Mutations in a minibinder against the sigma factor SigZ

The target was the RNA polymerase sigma factor SigZ from Fusibacter.

Target sequence: MNDEILYRRLLMRDQQALSAVLNQYGGLLKYIIGNTVVLTAEEIEECMSDALFLIWQRIEKYDNTKASLKSWIIMVTRSAAIDYYRKTAKHKKTVFIEEVSSTLIFQEAFDLLSIEEIIERLQMLPPPDNEIFYDRFILGENMDRIADKHEISKENAYKRITRGRLKLKEIFAKEGL

Starting binder sequence: DERERSFDTLRSEIEEFESKGGSPEFAEYFKEFLEEFQEELSSVESSEEAIKLLIKFLVKFRRDIREALEKERQ

A model of the two together, with the target as the first chain:
Amino acid sequence: MNDEILYRRLLMRDQQALSAVLNQYGGLLKYIIGNTVVLTAEEIEECMSDALFLIWQRIEKYDNTKASLKSWIIMVTRSAAIDYYRKTAKHKKTVFIEEVSSTLIFQEAFDLLSIEEIIERLQMLPPPDNEIFYDRFILGENMDRIADKHEISKENAYKRITRGRLKLKEIFAKEGL
Amino acid sequence: DERERSFDTLRSEIEEFESKGGSPEFAEYFKEFLEEFQEELSSVESSEEAIKLLIKFLVKFRRDIREALEKERQ
């Protein structure tokens, strides 16, 4: 089913659209969740349910002139994964707590800005940091792949994320966000 | 209503499971699960709770069908 038809069915509250999202994007949802936070298989399944509900609930907030439906679904799914992780954070004292904190900053921006506006702000970071942020927070790539792609150490990639997060926070603050 | 159209779609997926080599025993099992879920859903008064329950079922139902089909092909 093409994304335009899927979008219209979601807007009309056609419950068959839920099945279509799972058929078309279920693998992507699972991939994004597994690359955003560390969860068990059972927890990933619960999180997929949360993500699908948020997609259903929030479809009226999606602006098809500013982002593809796929990009929007990715961001809603990341939001669901972070929310799930925070609810279970007492189990999640791992080396990736810093990444979740960075993702929370993007979630607040996502609530105030369209995904296209967020992507535009990412371009204000100097290369390769702009691409590293896009890969990590828009595409949901894991840090090992990001480090390999950009030919840097994983530690360097984390340092660039920390630096870019502070820069983006400054940029959003100047815009009143 | 919208729920019945959703269940028709799920029944069609069971038919597709059989057409892809899924056993009639698994197909009947999935039909029984679907009927039991349909009864459970009819007792839910909140529209929001009904959608949440449907979504949880959809996620599990599709996983179970996929795994059963992979088992049948091995």

All structures and binding outcomes were predicted from models of the complex, not measured.

The first candidate carried the binder mutation Val59Thr, and predicted affinity fell sharply against the starting design, the initial reference. Val59, in helix 3, had rested against target Leu22 and Glu45, whereas the mutant could not be placed reliably. Threonine has nearly the shape of valine, so its hydroxyl was probably unwelcome beside the leucine.

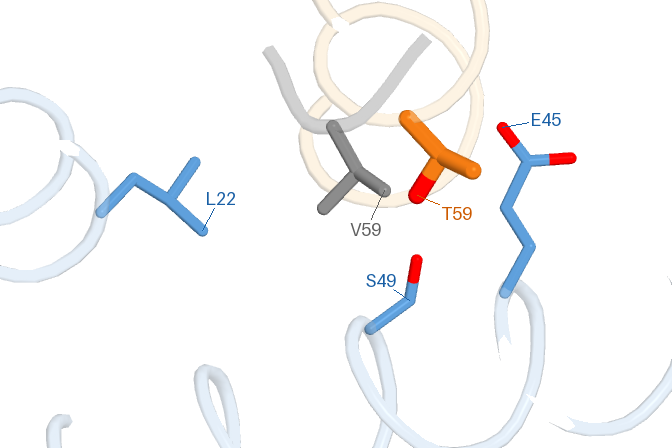
Val59Thr is shown with the old side chain in gray, the new one in orange, and target Leu22, Glu45 and Ser49 in blue. Each close-up shows one of several predicted models, with close polar atoms joined by dashes; the discussion ignores those that don't recur across predictions.

Leu54Ala/Val59Phe also lowered predicted affinity greatly. Binder Leu54 had lain against target Gln15, and Val59 against target Leu22 and Glu45, but no dependable binding mode remained. Lost packing at 54 or crowding at 59 could have been responsible.

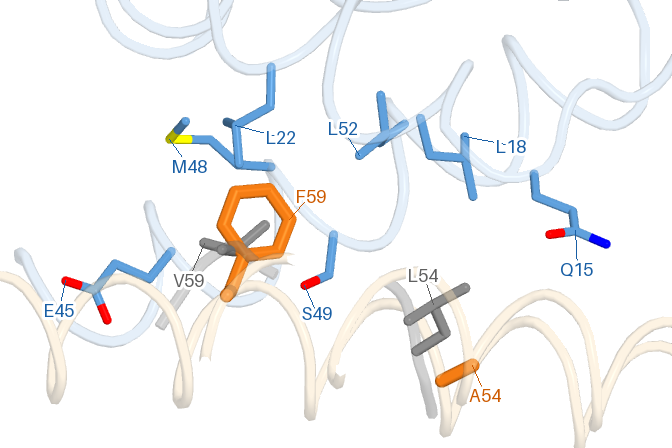
Leu54Ala/Val59Phe is shown with target residues including Gln15, Leu18, Leu22 and Glu45.

With Leu54Val, predicted affinity rose, and this candidate became the reference. The shorter valine only grazed target Gln15 and Leu18, while binder Glu2, Ser6 and Thr9 in helix 1 gained hydrogen bonds to Gln15. Target Asp14 lost both its unfavorable proximity to binder Glu2 and its salt bridge with binder Arg5. Trimming the leucine may have let the glutamine settle among polar partners.

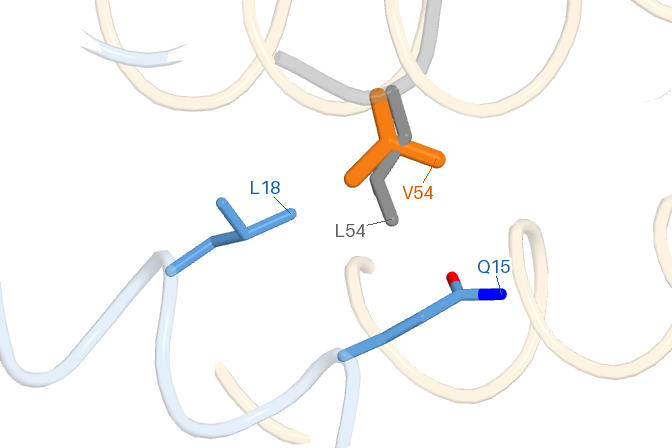
Leu54Val is shown beside target Gln15 and Leu18.

Ile55Leu brought a steep fall in predicted affinity. In helix 3, Ile55 had nestled among target Leu18, Ser49, Leu52 and Phe53, and with leucine the binder's placement became uncertain. Because the side chains are isomers, this largely nonpolar patch appeared to select for shape.

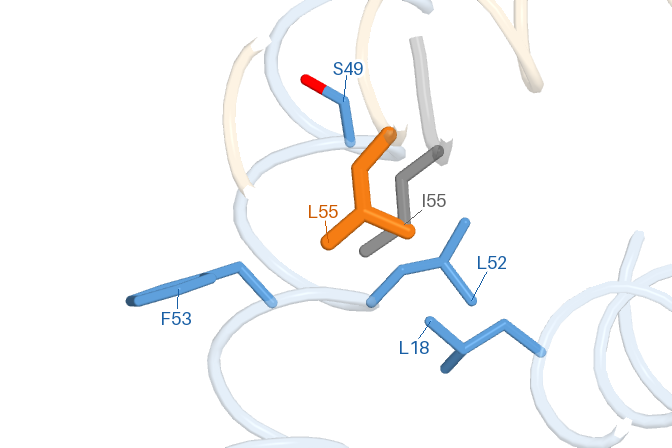
Ile55Leu is shown among target Leu18, Ser49, Leu52 and Phe53.

The helix 1 pair Arg5Glu/Glu13Phe raised predicted affinity and was carried into the reference. Binder Glu13 had hydrogen-bonded to target Ser19, whereas the phenylalanine lay across target Ser19, Leu22 and Asn23, plausibly burying more nonpolar surface. Binder Arg5 had only brushed target Arg13 and Gln15, and its replacement leaned on Gln15, though near the like charge of target Asp14. The contributions of the mutations could not be separated.

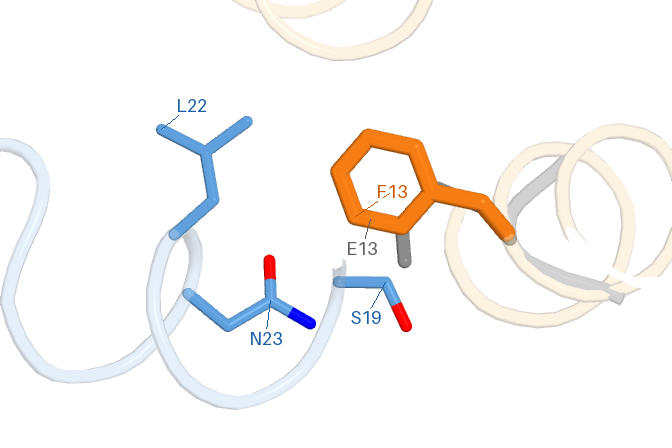
Glu13Phe is shown with target Ser19, Leu22 and Asn23.

After Thr9Ser/Phe13Tyr, predicted affinity dropped far below that of the reference. Binder position 9 exchanged packing against target Gln15 and Gln16 for a hydrogen bond to target Ser19. The tyrosine touched and hydrogen-bonded to target Asn23 but no longer covered Ser19 or Leu22. The new hydrogen bonds, which must compete with water, apparently did not repay the lost packing.

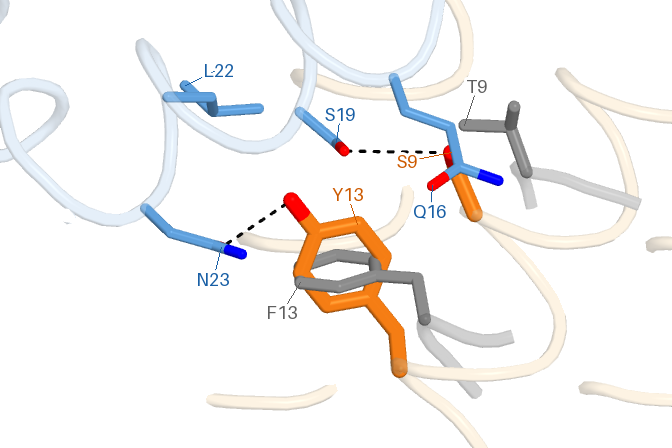
Thr9Ser/Phe13Tyr is shown with target Gln16, Ser19, Leu22 and Asn23.

Arg62His lowered predicted affinity. The helix 3 arginine had stretched across target Leu22 and Gly26, while histidine retained only Leu22. A glycine leaves the helix backbone exposed, and covering it probably required the longer side chain.

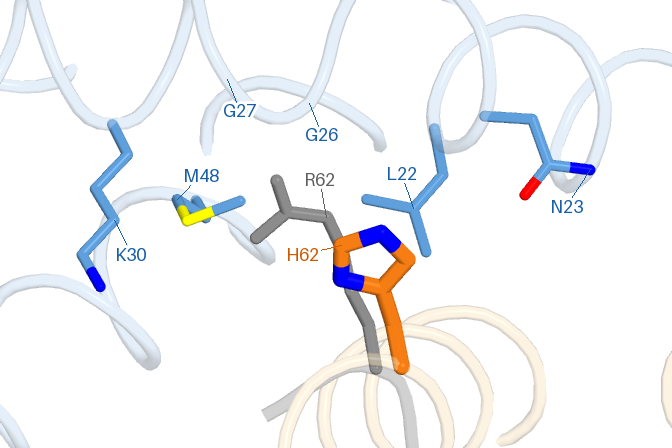
Arg62His is shown near target residues including Leu22, Asn23 and Gly26.

Leu58Ala caused a large fall in predicted affinity. Leu58, in helix 3, had covered target Leu18 and Ser19, and the mutant yielded no trustworthy complex. A lone methyl group would likely leave a hollow there.

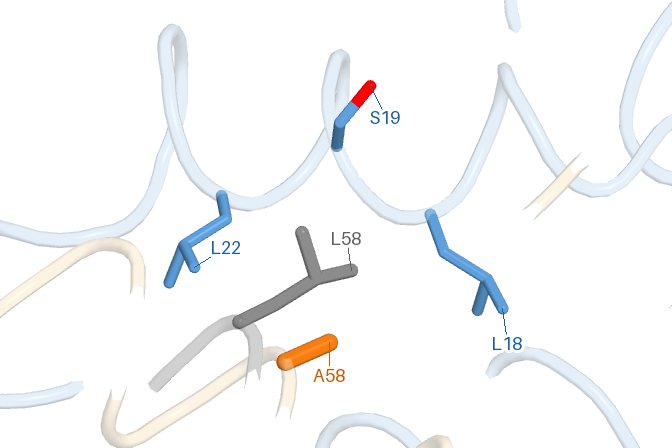
Leu58Ala is shown facing target Leu18, Ser19 and Leu22.

For Lys52Phe, predicted affinity was much lower. Binder Lys52 had lain against target Phe53, and the mutant had no well-defined position on the target. The flexible methylene chain of lysine can drape over an aromatic ring, perhaps in a space that a rigid phenyl group could not fit.

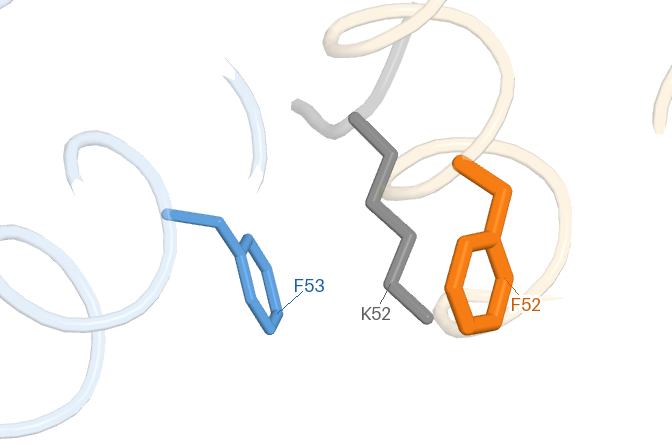
Lys52Phe is shown next to target Phe53.

Lys60Ser sent predicted affinity down sharply. The helix 3 lysine had made only glancing contact with target Glu45, and serine had no stable partner. Binder Phe13 lost its contact with target Leu22, as did binder Val59 with target Met48. Weaker charge attraction or a less stable helix may have contributed, but the direct contacts did not explain so large a fall.

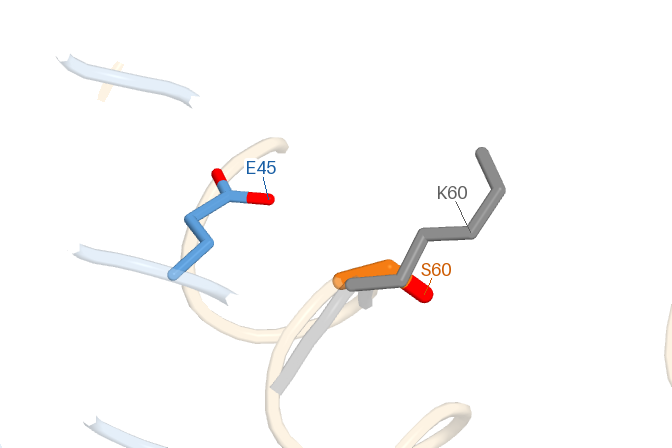
Lys60Ser is shown with target Glu45.

Ser6Thr, in helix 1, reduced predicted affinity greatly. Either residue hydrogen-bonded to target Gln15, but binder Thr9 ceased to pack against that glutamine, and binder Phe13 against target Leu22. The added methyl group may have disturbed the seating of the helix.

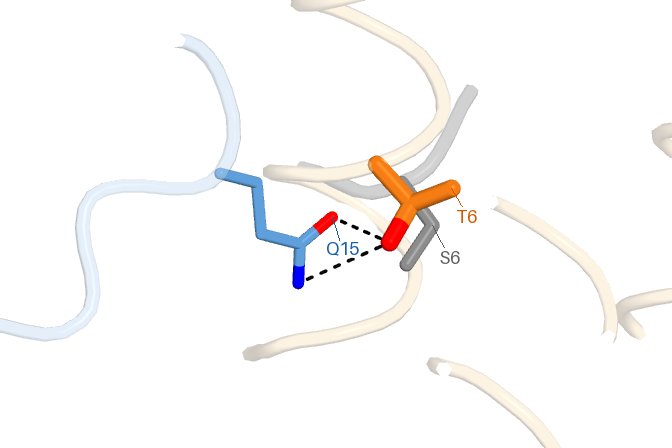
Ser6Thr is shown beside target Gln15.

With Glu48Met/Leu58Phe, predicted affinity fell steeply. Binder Glu48 had rested on target Phe53, and binder Leu58 on target Leu18 and Ser19, but the new complex was too uncertain to interpret. The ring may have been too bulky for position 58, although the methionine could also have contributed.

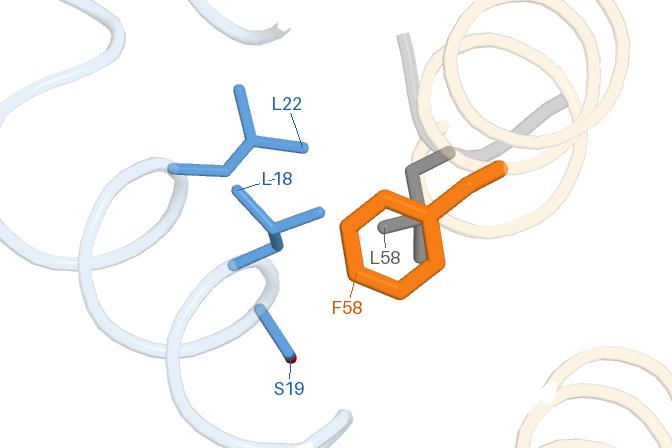
Leu58Phe is shown with target Leu18, Ser19 and Leu22.

The candidate bearing Asp8Glu/Phe13His had lower predicted affinity than the reference. Binder position 8 gave up a marginal contact with target Gln16. The histidine touched and hydrogen-bonded to target Ser19 but lacked the phenylalanine's contacts with target Leu22 and Asn23. The smaller, more polar ring was the likelier cause, though it was not tested alone.

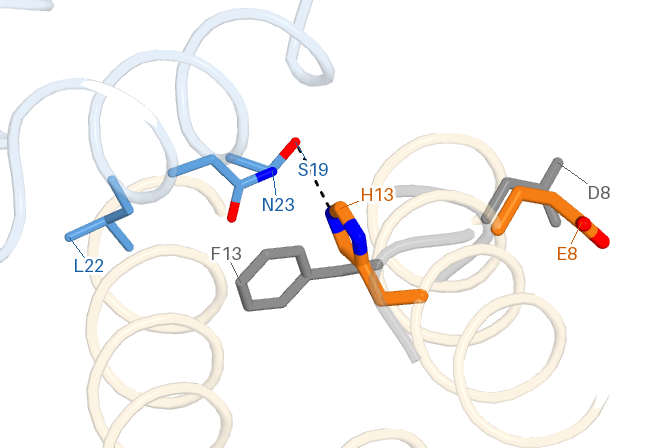
Asp8Glu/Phe13His is shown with target Ser19, Leu22 and Asn23.

Leu58His produced a large drop in predicted affinity. The histidine hydrogen-bonded to target Ser19 and packed against Ser19 and Leu22, but abandoned target Leu18. Binder Arg66 also came near the like charge of target Lys30. Together with the alanine and phenylalanine candidates, this suggested a need for a nonpolar side chain of leucine's size and shape.

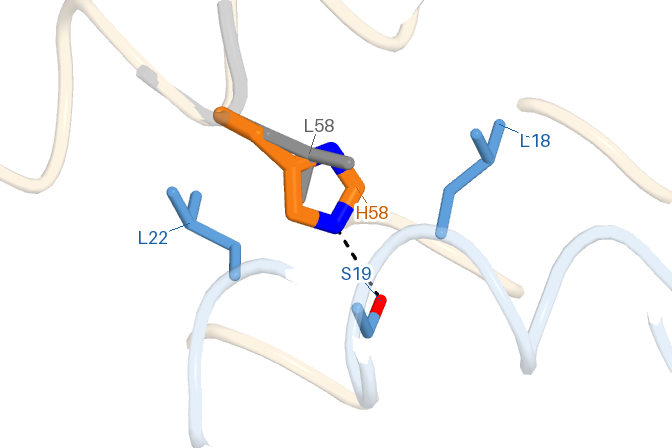
Leu58His is shown opposite target Leu18, Ser19 and Leu22.

Glu2Thr increased predicted affinity and joined the reference. Near the start of helix 1, Glu2 had scarcely reached target Gln15, whereas Thr2 formed a backbone hydrogen bond with it. The mutation may have secured this end of the helix, and it also removed a negative charge from the vicinity of target Asp14.

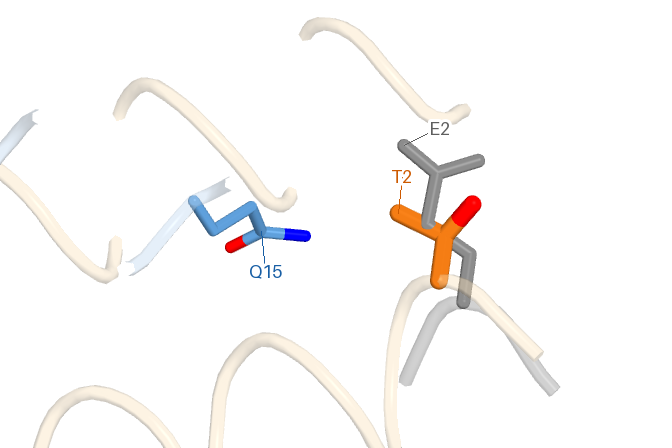
Glu2Thr is shown next to target Gln15.

Lys52Arg/Arg63Asn cut predicted affinity severely. Binder position 52 still lay against target Phe53, but position 63 traded its packing and salt bridge with target Glu45 for a hydrogen bond. Binder Thr2 and Glu5 also lost their hydrogen bonds with target Gln15. The missing ion pair was a plausible cause, although neither mutation was isolated.

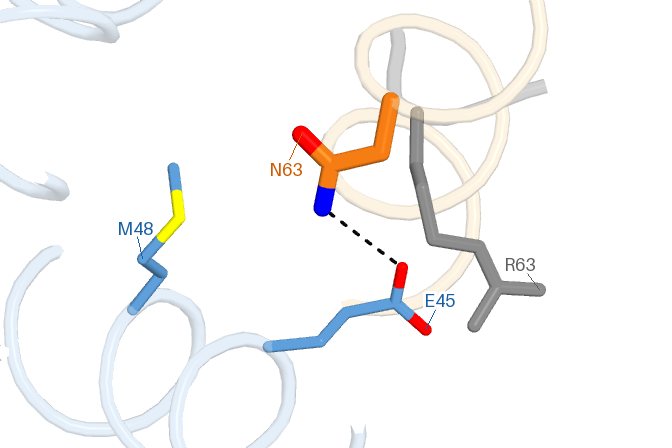
Arg63Asn is shown with target Glu45 and Met48.

The best design combined Glu2Thr/Arg5Glu/Glu13Phe/Leu54Val. Its predicted affinity was far above that of the starting binder, and its interface was modeled with confidence.

Final binder sequence: DTREESFDTLRSFIEEFESKGGSPEFAEYFKEFLEEFQEELSSVESSEEAIKLVIKFLVKFRRDIREALEKERQ

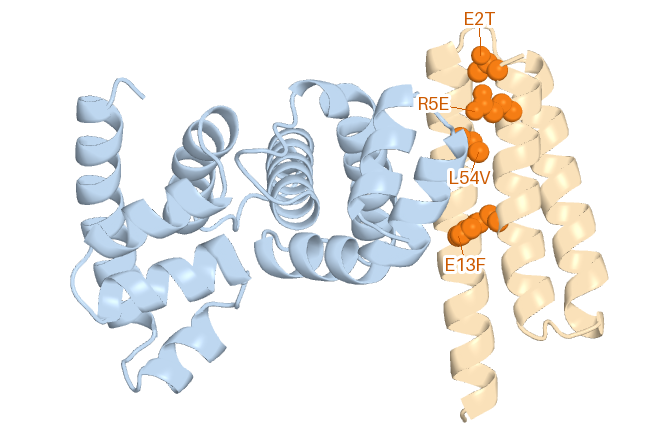
The final complex is shown with the target in pale blue, the binder in pale orange and the mutated side chains as orange spheres.

The predictions favored closely fitted aliphatic side chains on binder helix 3, with Ile55, Leu58 and Val59 covering the target surface formed by Leu18, Leu22, Leu52 and Phe53. Changes of size, branching or polarity there all fared poorly. Long, flexible binder residues were preferred around this core: Lys52 against target Phe53, Arg62 across target Leu22 and Gly26, and the positive Lys60 and Arg63 near target Glu45. Binder Ile51, which touched target Gln15, Phe53 and Trp56, was never varied.

Around target Gln15, the models favored small polar residues on the binder, namely Thr2, Ser6 and Thr9, with valine in place of leucine at 54. Phenylalanine appeared best at binder position 13, over target Ser19 and Asn23, though the evidence for positions 9, 13 and 63 came only from paired mutations. The recurring exchange to avoid was giving up packing for a hydrogen bond at binder positions 9, 13, 58 and 63, which accompanied lower predicted affinity each time.